# Mutations at the interface of a nanobody and a pearl oyster esterase-domain protein

The target was an SGNH hydrolase-type esterase domain-containing protein from Pinctada imbricata, possibly a single domain of it: MKTKTESECLTDLQKLVTETKELKKGAKIVISLPPNRGDSPCLNHKTNIINATVKSIFAEDRGVFVCDNSNLSYRGEPDARYICNDGVHPTPAGKRVLFGNIRQAIARVLIR

The starting binder was a nanobody (VHH): EVQLVESGGGLVQAGGSLRLSCVASGITLSGRALAWYRQPPGNERDWVATITSRGTYYADSVKGRFTVSRDNAKNTLYLQMNSLEPEDTATYYCWDWRNPIWGQGTLVTVSS

Structure prediction before any mutation:
């Protein structure tokens, strides 16, 4: 499957955020960042750059919160406890970590 | 009313340089996550660069050639474009991630 460039990803993000804000003014947005993959080390490098960029864009935006899923990784690679042997799909333990990350992001929205 | 007005575009030969400006009114640019996008003829807008309070970020296609900056006293965002290539031909737009509006843009044409 062909991966998107950084430019395509940031263009898609701009469209999504714009559409969401127009549809429901005052809504809070949570962006869940993709974790590392086991099937493409080159893709992980690009993913890490894109994720850092997105975190920086919304760091001070009170309406947009970024959920960092890097706790499914160890030293830039998928953690075998949380990602299946195919390098992509979460294990049952990985799904629980992802759910917890989303729950924490929602809690932060409610505090702000 | 918030307005973003781009300027500085024109016709330039490959290898040349241009500096684009984006003057804002109705908002203060200081500390905001701001971006440049471009729309090549017949294509969708593509992300080019972002500046935030934490740093600057670039699409791979422009890295090392383009520099985004801002002048808070003039409420102006800049894009310095060096080593221009025909593929850089596009209408360039500035973007405020917090307040999603588009201006008219400024056309850059790079001839070989």
């Amino acid at each position: 499957m062909k991966t998107k460039t950084e430019s395509e990803c940031l263009t898609d993000l701009q469209k999504l955020v714009t559409e969401t804000k127009e549809l429901k003014k005052g809504a809070k947005i949570v962006i869940s960042l993709p974790p590392n993959r086991g099937d493409s080390p080159c893709l992980n490098h690009k993913t890490n750059i894109i994720n850092a960029t997105v975190k920086s864009i919304f760091a001070e935006d009170r309406g947009v919160f970024v959920c960092d899923n890097s706790n499914l990784s160890y030293r830039g690679e998928p953690d075998a406890r949380y990602i299946c042997n195919d390098g992509v799909h979460p294990t049952p333990a990985g799904k629980r970590v992802l759910f917890g990350n989303i729950r924490q992001a929602i809690a932060r929205v409610l505090i702000r | 009313e918030v307005q973003l007005v781009e300027s500085g575009g024109g016709l330039v030969q490959a290898g040349g340089s241009l500096r684009l400006s984006c003057v804002a009114s109705g908002i203060t640019l200081s500390g905001r996550a701001l971006a440049w996008y471009r729309q090549p003829p017949g294509n969708e807008r593509d992300w080019v660069a972002t500046i935030t309070s934490r740093g600057t970020y670039y699409a791979d296609s422009v890295k090392g050639r383009f520099t985004v900056s801002r002048d808070n006293a003039k409420n102006t965002l800049y894009l310095q474009m060096n080593s221009l290539e025909p593929e850089d031909t596009a209408t360039y737009y500035c973007w405020d991630w917090r307040n999603p509006i588009w201006g008219q843009g400024t056309l850059v044409t790079v001839s070989s």

The site was largely helical. One stretch of the target, from Glu6 to Lys21, faced the nanobody's framework and CDR3, while another, from Thr53 to Glu60, mainly faced CDR2. Residues are numbered sequentially along each chain, without an antibody numbering scheme.

All structures and outcomes were computed rather than measured, with each mutation judged by how a prediction model scored the interface. Every variant was made from, and compared with, the best design so far, called the parent.

## CDR2 and the base of CDR3

T50F gave a much poorer predicted binder. The nanobody's Thr50 had packed against target Ile57, and with phenylalanine the complex could not be modelled confidently. The ring may have been too bulky for this space.

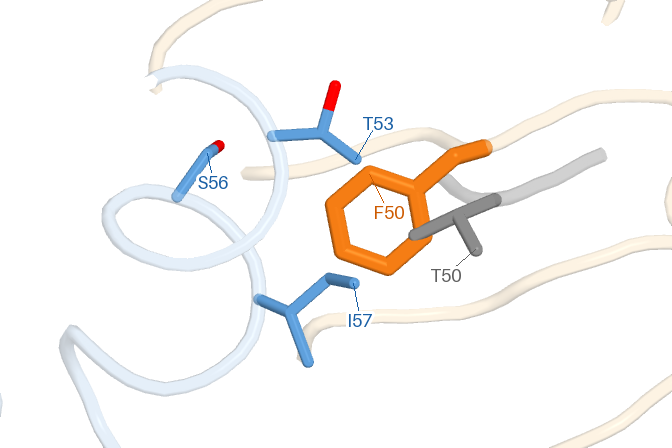
T50F near target Thr53, Ser56 and Ile57, with the old side chain gray, the new one orange and target residues blue. Each close-up shows one of several predicted models, with close polar atoms joined by dashes; the text goes by what most predictions agree on, which may be fewer bonds.

Y57T/Y58L scored level with the parent, which was retained. Binder Tyr57 had lain against target Thr53 and Ser56 and hydrogen-bonded to the latter, whereas threonine bonded to Thr53. Binder position 58 only grazed target Glu6 in either form. The new hydrogen bond, together with a salt bridge gained between binder Asp60 and target Lys46, may have offset the lost ring.

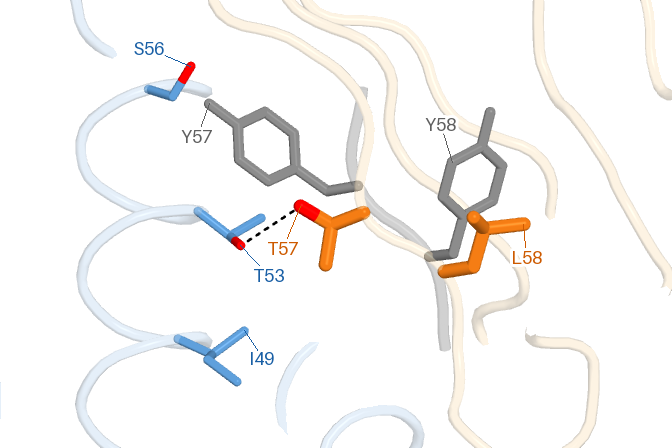
Y57T/Y58L with target Ile49, Thr53 and Ser56.

A59H scored far below the parent. The binder's alanine had sat at the edge of contact with target Glu6 and Ser7, and histidine left the binding mode uncertain, perhaps because there was little room for a ring.

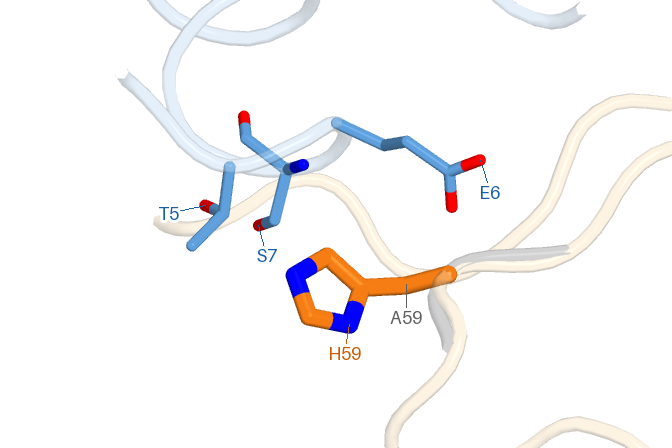
A59H, overlaid on the parent's pose, beside target Thr5, Glu6 and Ser7.

Y57R was inferior by the score and yielded no reliable arrangement of the two chains. Arginine can donate hydrogen bonds, but its long, charged side chain was probably a poor substitute for tyrosine on the uncharged target patch at Thr53 and Ser56.

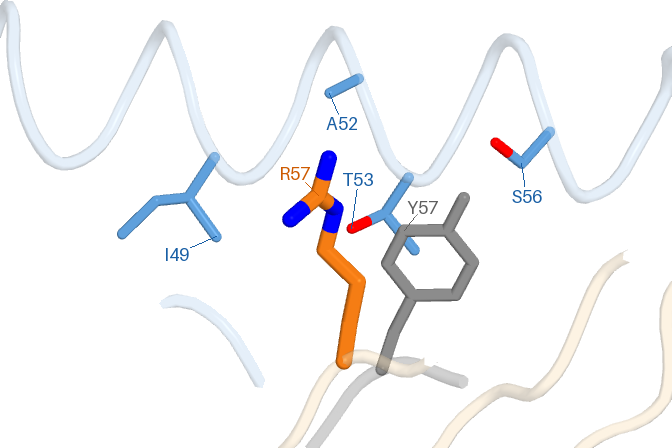
Y57R with target Ile49, Ala52, Thr53 and Ser56.

W95M, in CDR3, produced a poorer predicted binder. Trp95 had rested on target Gln14, and the methionine variant could not be placed with confidence. A flexible chain presumably covered the glutamine less well than a flat indole.

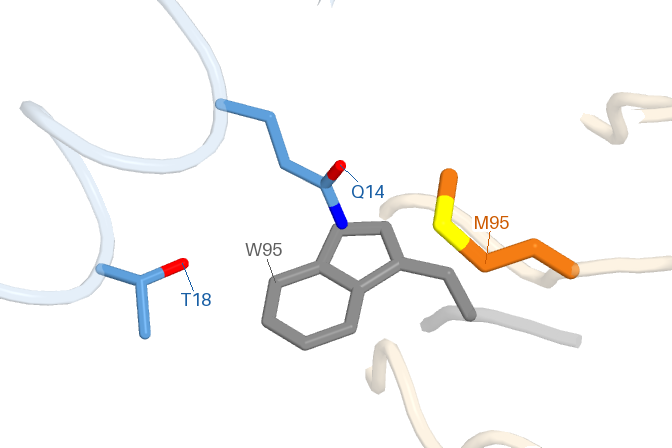
W95M near target Gln14 and Thr18.

R54W/Y57F was greatly inferior by the score. Binder Arg54 had packed against target Ser56 and Ala59, and phenylalanine at binder position 57 lacked the hydroxyl with which tyrosine could bond to Ser56. The modelled complex was unreliable, and either mutation could have been responsible.

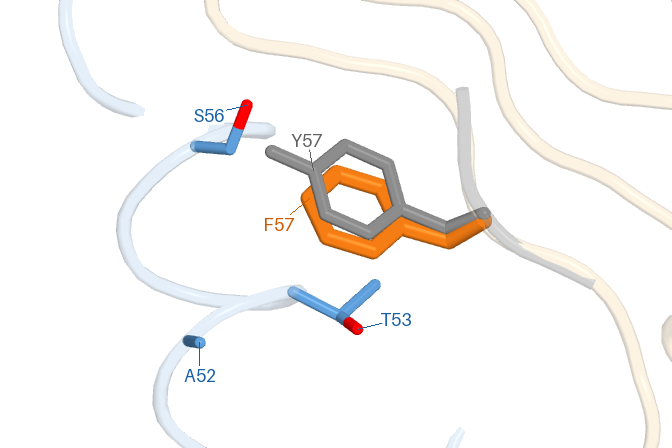
Y57F, overlaid on the parent's pose, with target Ala52, Thr53 and Ser56.

## CDR3 and the target surface around Ser56

P100M made a better predicted binder and became the parent. Binder Pro100 had contacted only target Thr18, while methionine reached Val17 as well. Binder Trp97 also gained contact with Val17, suggesting that the longer nonpolar side chain helped cover a hydrophobic patch. Across the interface, binder Tyr57 picked up target Ala52 and binder Asp60 hydrogen-bonded to target His45, although binder Arg54 no longer packed on Ser56.

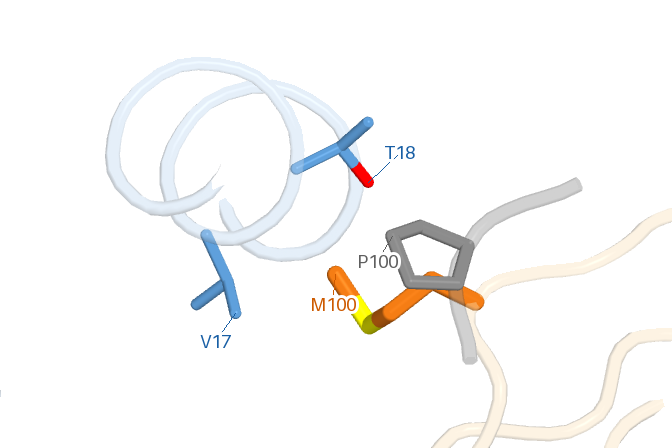
P100M with target Val17 and Thr18.

Y57M fell far below this parent in score, with no dependable binding mode. The binder's tyrosine had by then spanned target Ala52, Thr53 and Ser56. Methionine offered neither a ring nor a good hydrogen-bonding group, which may explain the loss.

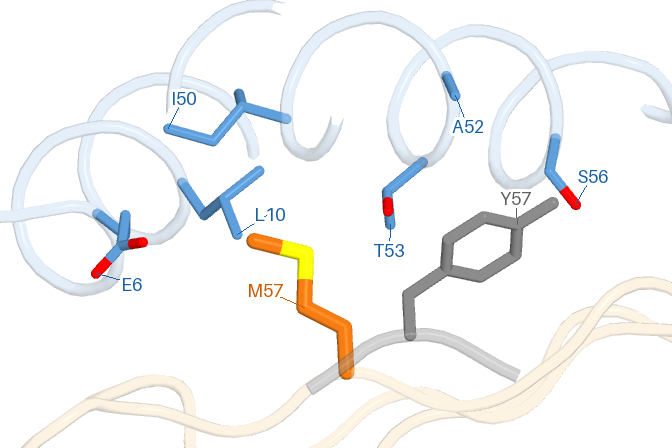
Y57M with target residues including Ala52, Thr53 and Ser56.

R54H was a much poorer predicted binder, and its position on the target was uncertain. In the parent, Arg54 packed only against target Ala59, a modest contact that did not explain so large an effect.

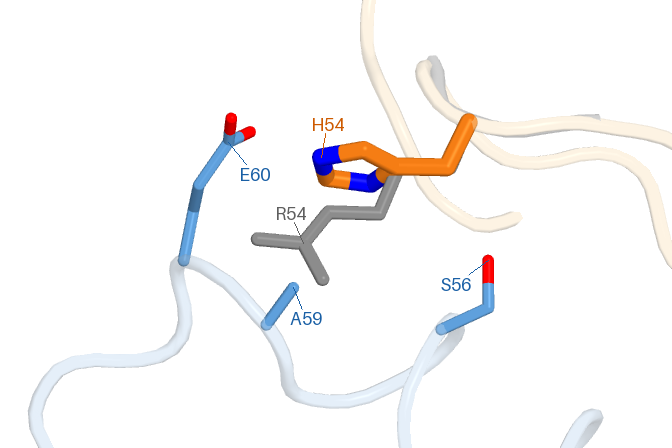
R54H, overlaid on the parent's pose, near target Ser56, Ala59 and Glu60.

R54V scored far below the parent and likewise gave no trustworthy complex. Valine and histidine both lack arginine's reach and full positive charge. That charge might have complemented nearby target Glu60, but the parent showed no such salt bridge.

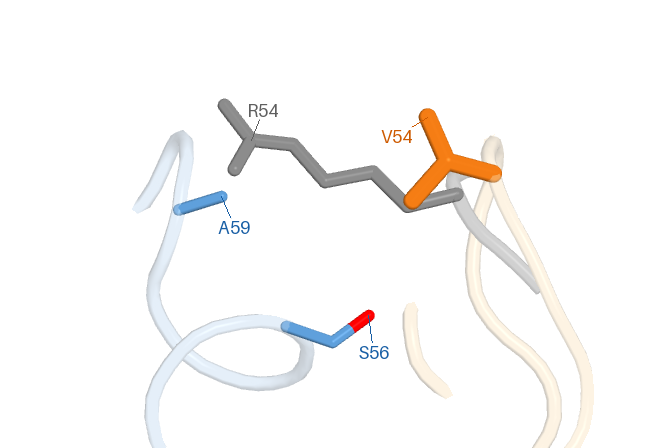
R54V, overlaid on the parent's pose, near target Ser56 and Ala59.

With W97F, the variant was greatly inferior by the score. Binder Trp97 had bridged both helical stretches of the target, contacting Leu13, Gln14 and Val17 on one and Ile57 and Phe58 on the other. Phenylalanine gave no convincing binding mode, so an aromatic ring alone seemed insufficient to fill this mostly hydrophobic groove.

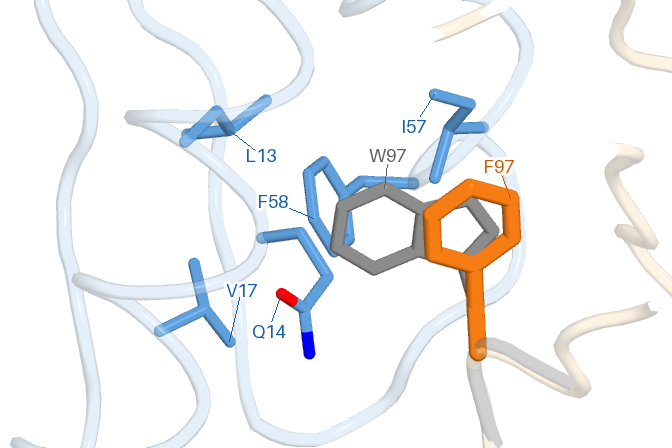
W97F, overlaid on the parent's pose, among target Leu13, Gln14, Val17, Ile57 and Phe58.

W95Q scored below the parent. The binder's new glutamine hydrogen-bonded to target Gln14 in place of the tryptophan's packing. Other hydrogen bonds formed too, but binder Tyr37 lost its hold on target Gln14 and the Leu10 backbone, and the salt bridge from binder Glu44 to target Lys15 disappeared. As with methionine, the broad indole appeared hard to replace.

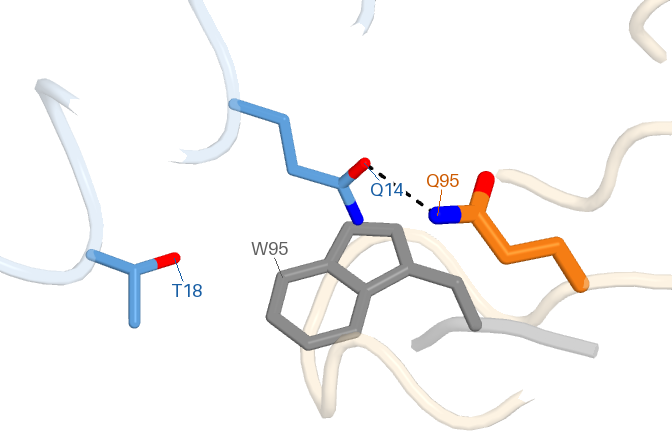
W95Q with target Gln14 and Thr18.

## Paired positions across the CDR loops

Y57H/N99D was superior by the score and became the parent. Binder His57 preserved the tyrosine's packing on target Ala52, Thr53 and Ser56 and its hydrogen bond to Ser56, as a polar ring can. Neither Asn99 nor Asp99 of the binder engaged the target consistently, while binder Asp60 added packing against target His45. These small differences did not clearly explain the gain, and neither mutation was tested alone.

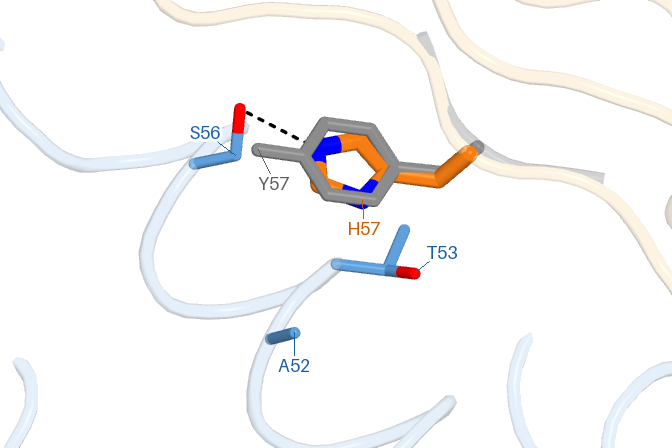
Y57H with target Ala52, Thr53 and Ser56.

S30R/M100P was a much poorer predicted binder. Binder position 30 made no persistent contact before or after, and the restored proline lay against target Thr18 and Lys21 but no longer Val17. Binder Trp47, Thr50 and His57 also lost packing on target Ile49, Thr53 and Ala52, respectively. The result agreed with the earlier advantage of methionine, though S30R may have contributed.

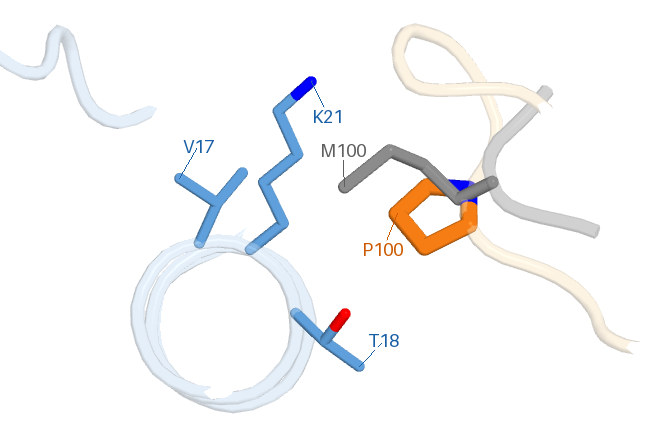
M100P with target Val17, Thr18 and Lys21.

T52Y/M100I scored far below the parent, and no arrangement of the chains was credible. Binder Thr52 had both packed against and hydrogen-bonded to target Ser56. Tyrosine may have crowded that spot, or the shorter, branched isoleucine may have fitted target Val17 and Thr18 less well than methionine.

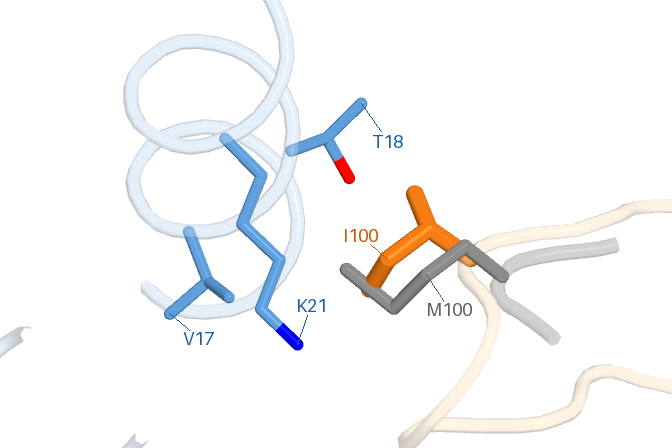
M100I with target Val17, Thr18 and Lys21.

R54K/A59V proved greatly inferior by the score. The binder's lysine kept a positive charge but only brushed target Ser56, Ala59 and Glu60, while its valine packed against target Ser7. Binder Trp47, Thr50 and His57 again lost contacts. The new packing could have nudged the nanobody out of place, but the effects of the two mutations could not be separated.

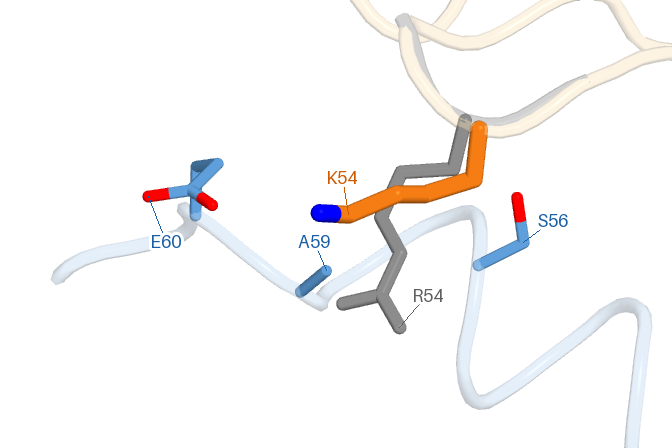
R54K near target Ser56, Ala59 and Glu60.

T50S/H57S gave a poorer predicted binder. Lacking threonine's methyl group, binder Ser50 scarcely reached target Thr53 and Ile57. Binder Ser57 packed against and hydrogen-bonded to Thr53 but gave up the histidine's contacts with target Ala52 and Ser56. Together, the smaller side chains probably left this helix too thinly covered.

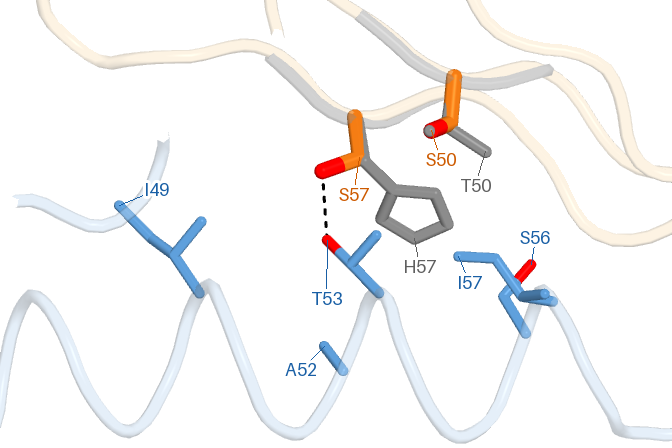
T50S/H57S with target Ile49, Ala52, Thr53, Ser56 and Ile57.

## The interface as a whole

The best design carried Y57H/N99D/P100M and scored far above the starting nanobody, with moderate confidence in its predicted interface: EVQLVESGGGLVQAGGSLRLSCVASGITLSGRALAWYRQPPGNERDWVATITSRGTHYADSVKGRFTVSRDNAKNTLYLQMNSLEPEDTATYYCWDWRDMIWGQGTLVTVSS

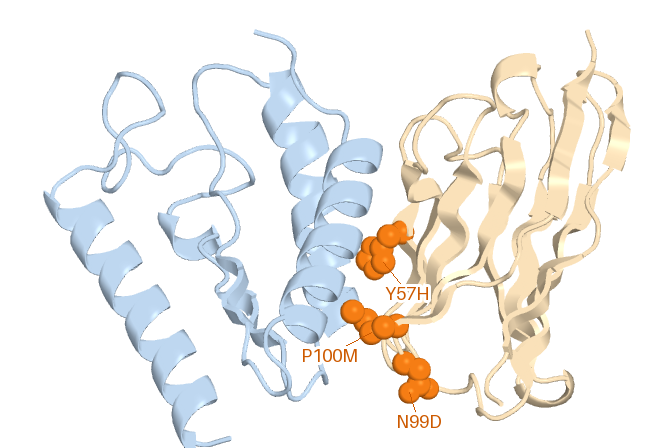
The final complex, with the target pale blue, the binder pale orange and side chains that differ from the start as orange spheres.

The predictions favored large hydrophobic side chains in CDR3: Trp97 in the groove between the target helices, Trp95 against target Gln14, and Met100 over target Val17 and Thr18. Smaller replacements for either tryptophan were disfavored.

In CDR2, they favored compact threonines at binder positions 50 and 52, against target Thr53, Ile57 and Ser56. Binder position 57 was best served by an uncharged hydrogen-bonding side chain, with histidine in the best design and tyrosine or threonine also accommodated, whereas arginine and methionine fared poorly. Every variant that replaced binder Arg54 or enlarged binder Ala59 scored much lower, although some carried a second mutation.

Binder framework residues Tyr37, Trp47 and Trp102 supplied aromatic packing along the target's first helix, Glu44 paired with target Lys15, and Asp60 met target His45, but none was varied. Overall, the predictions favored keeping these contacts, covering the hydrophobic surface around target Val17, and avoiding added bulk at the small CDR2 positions.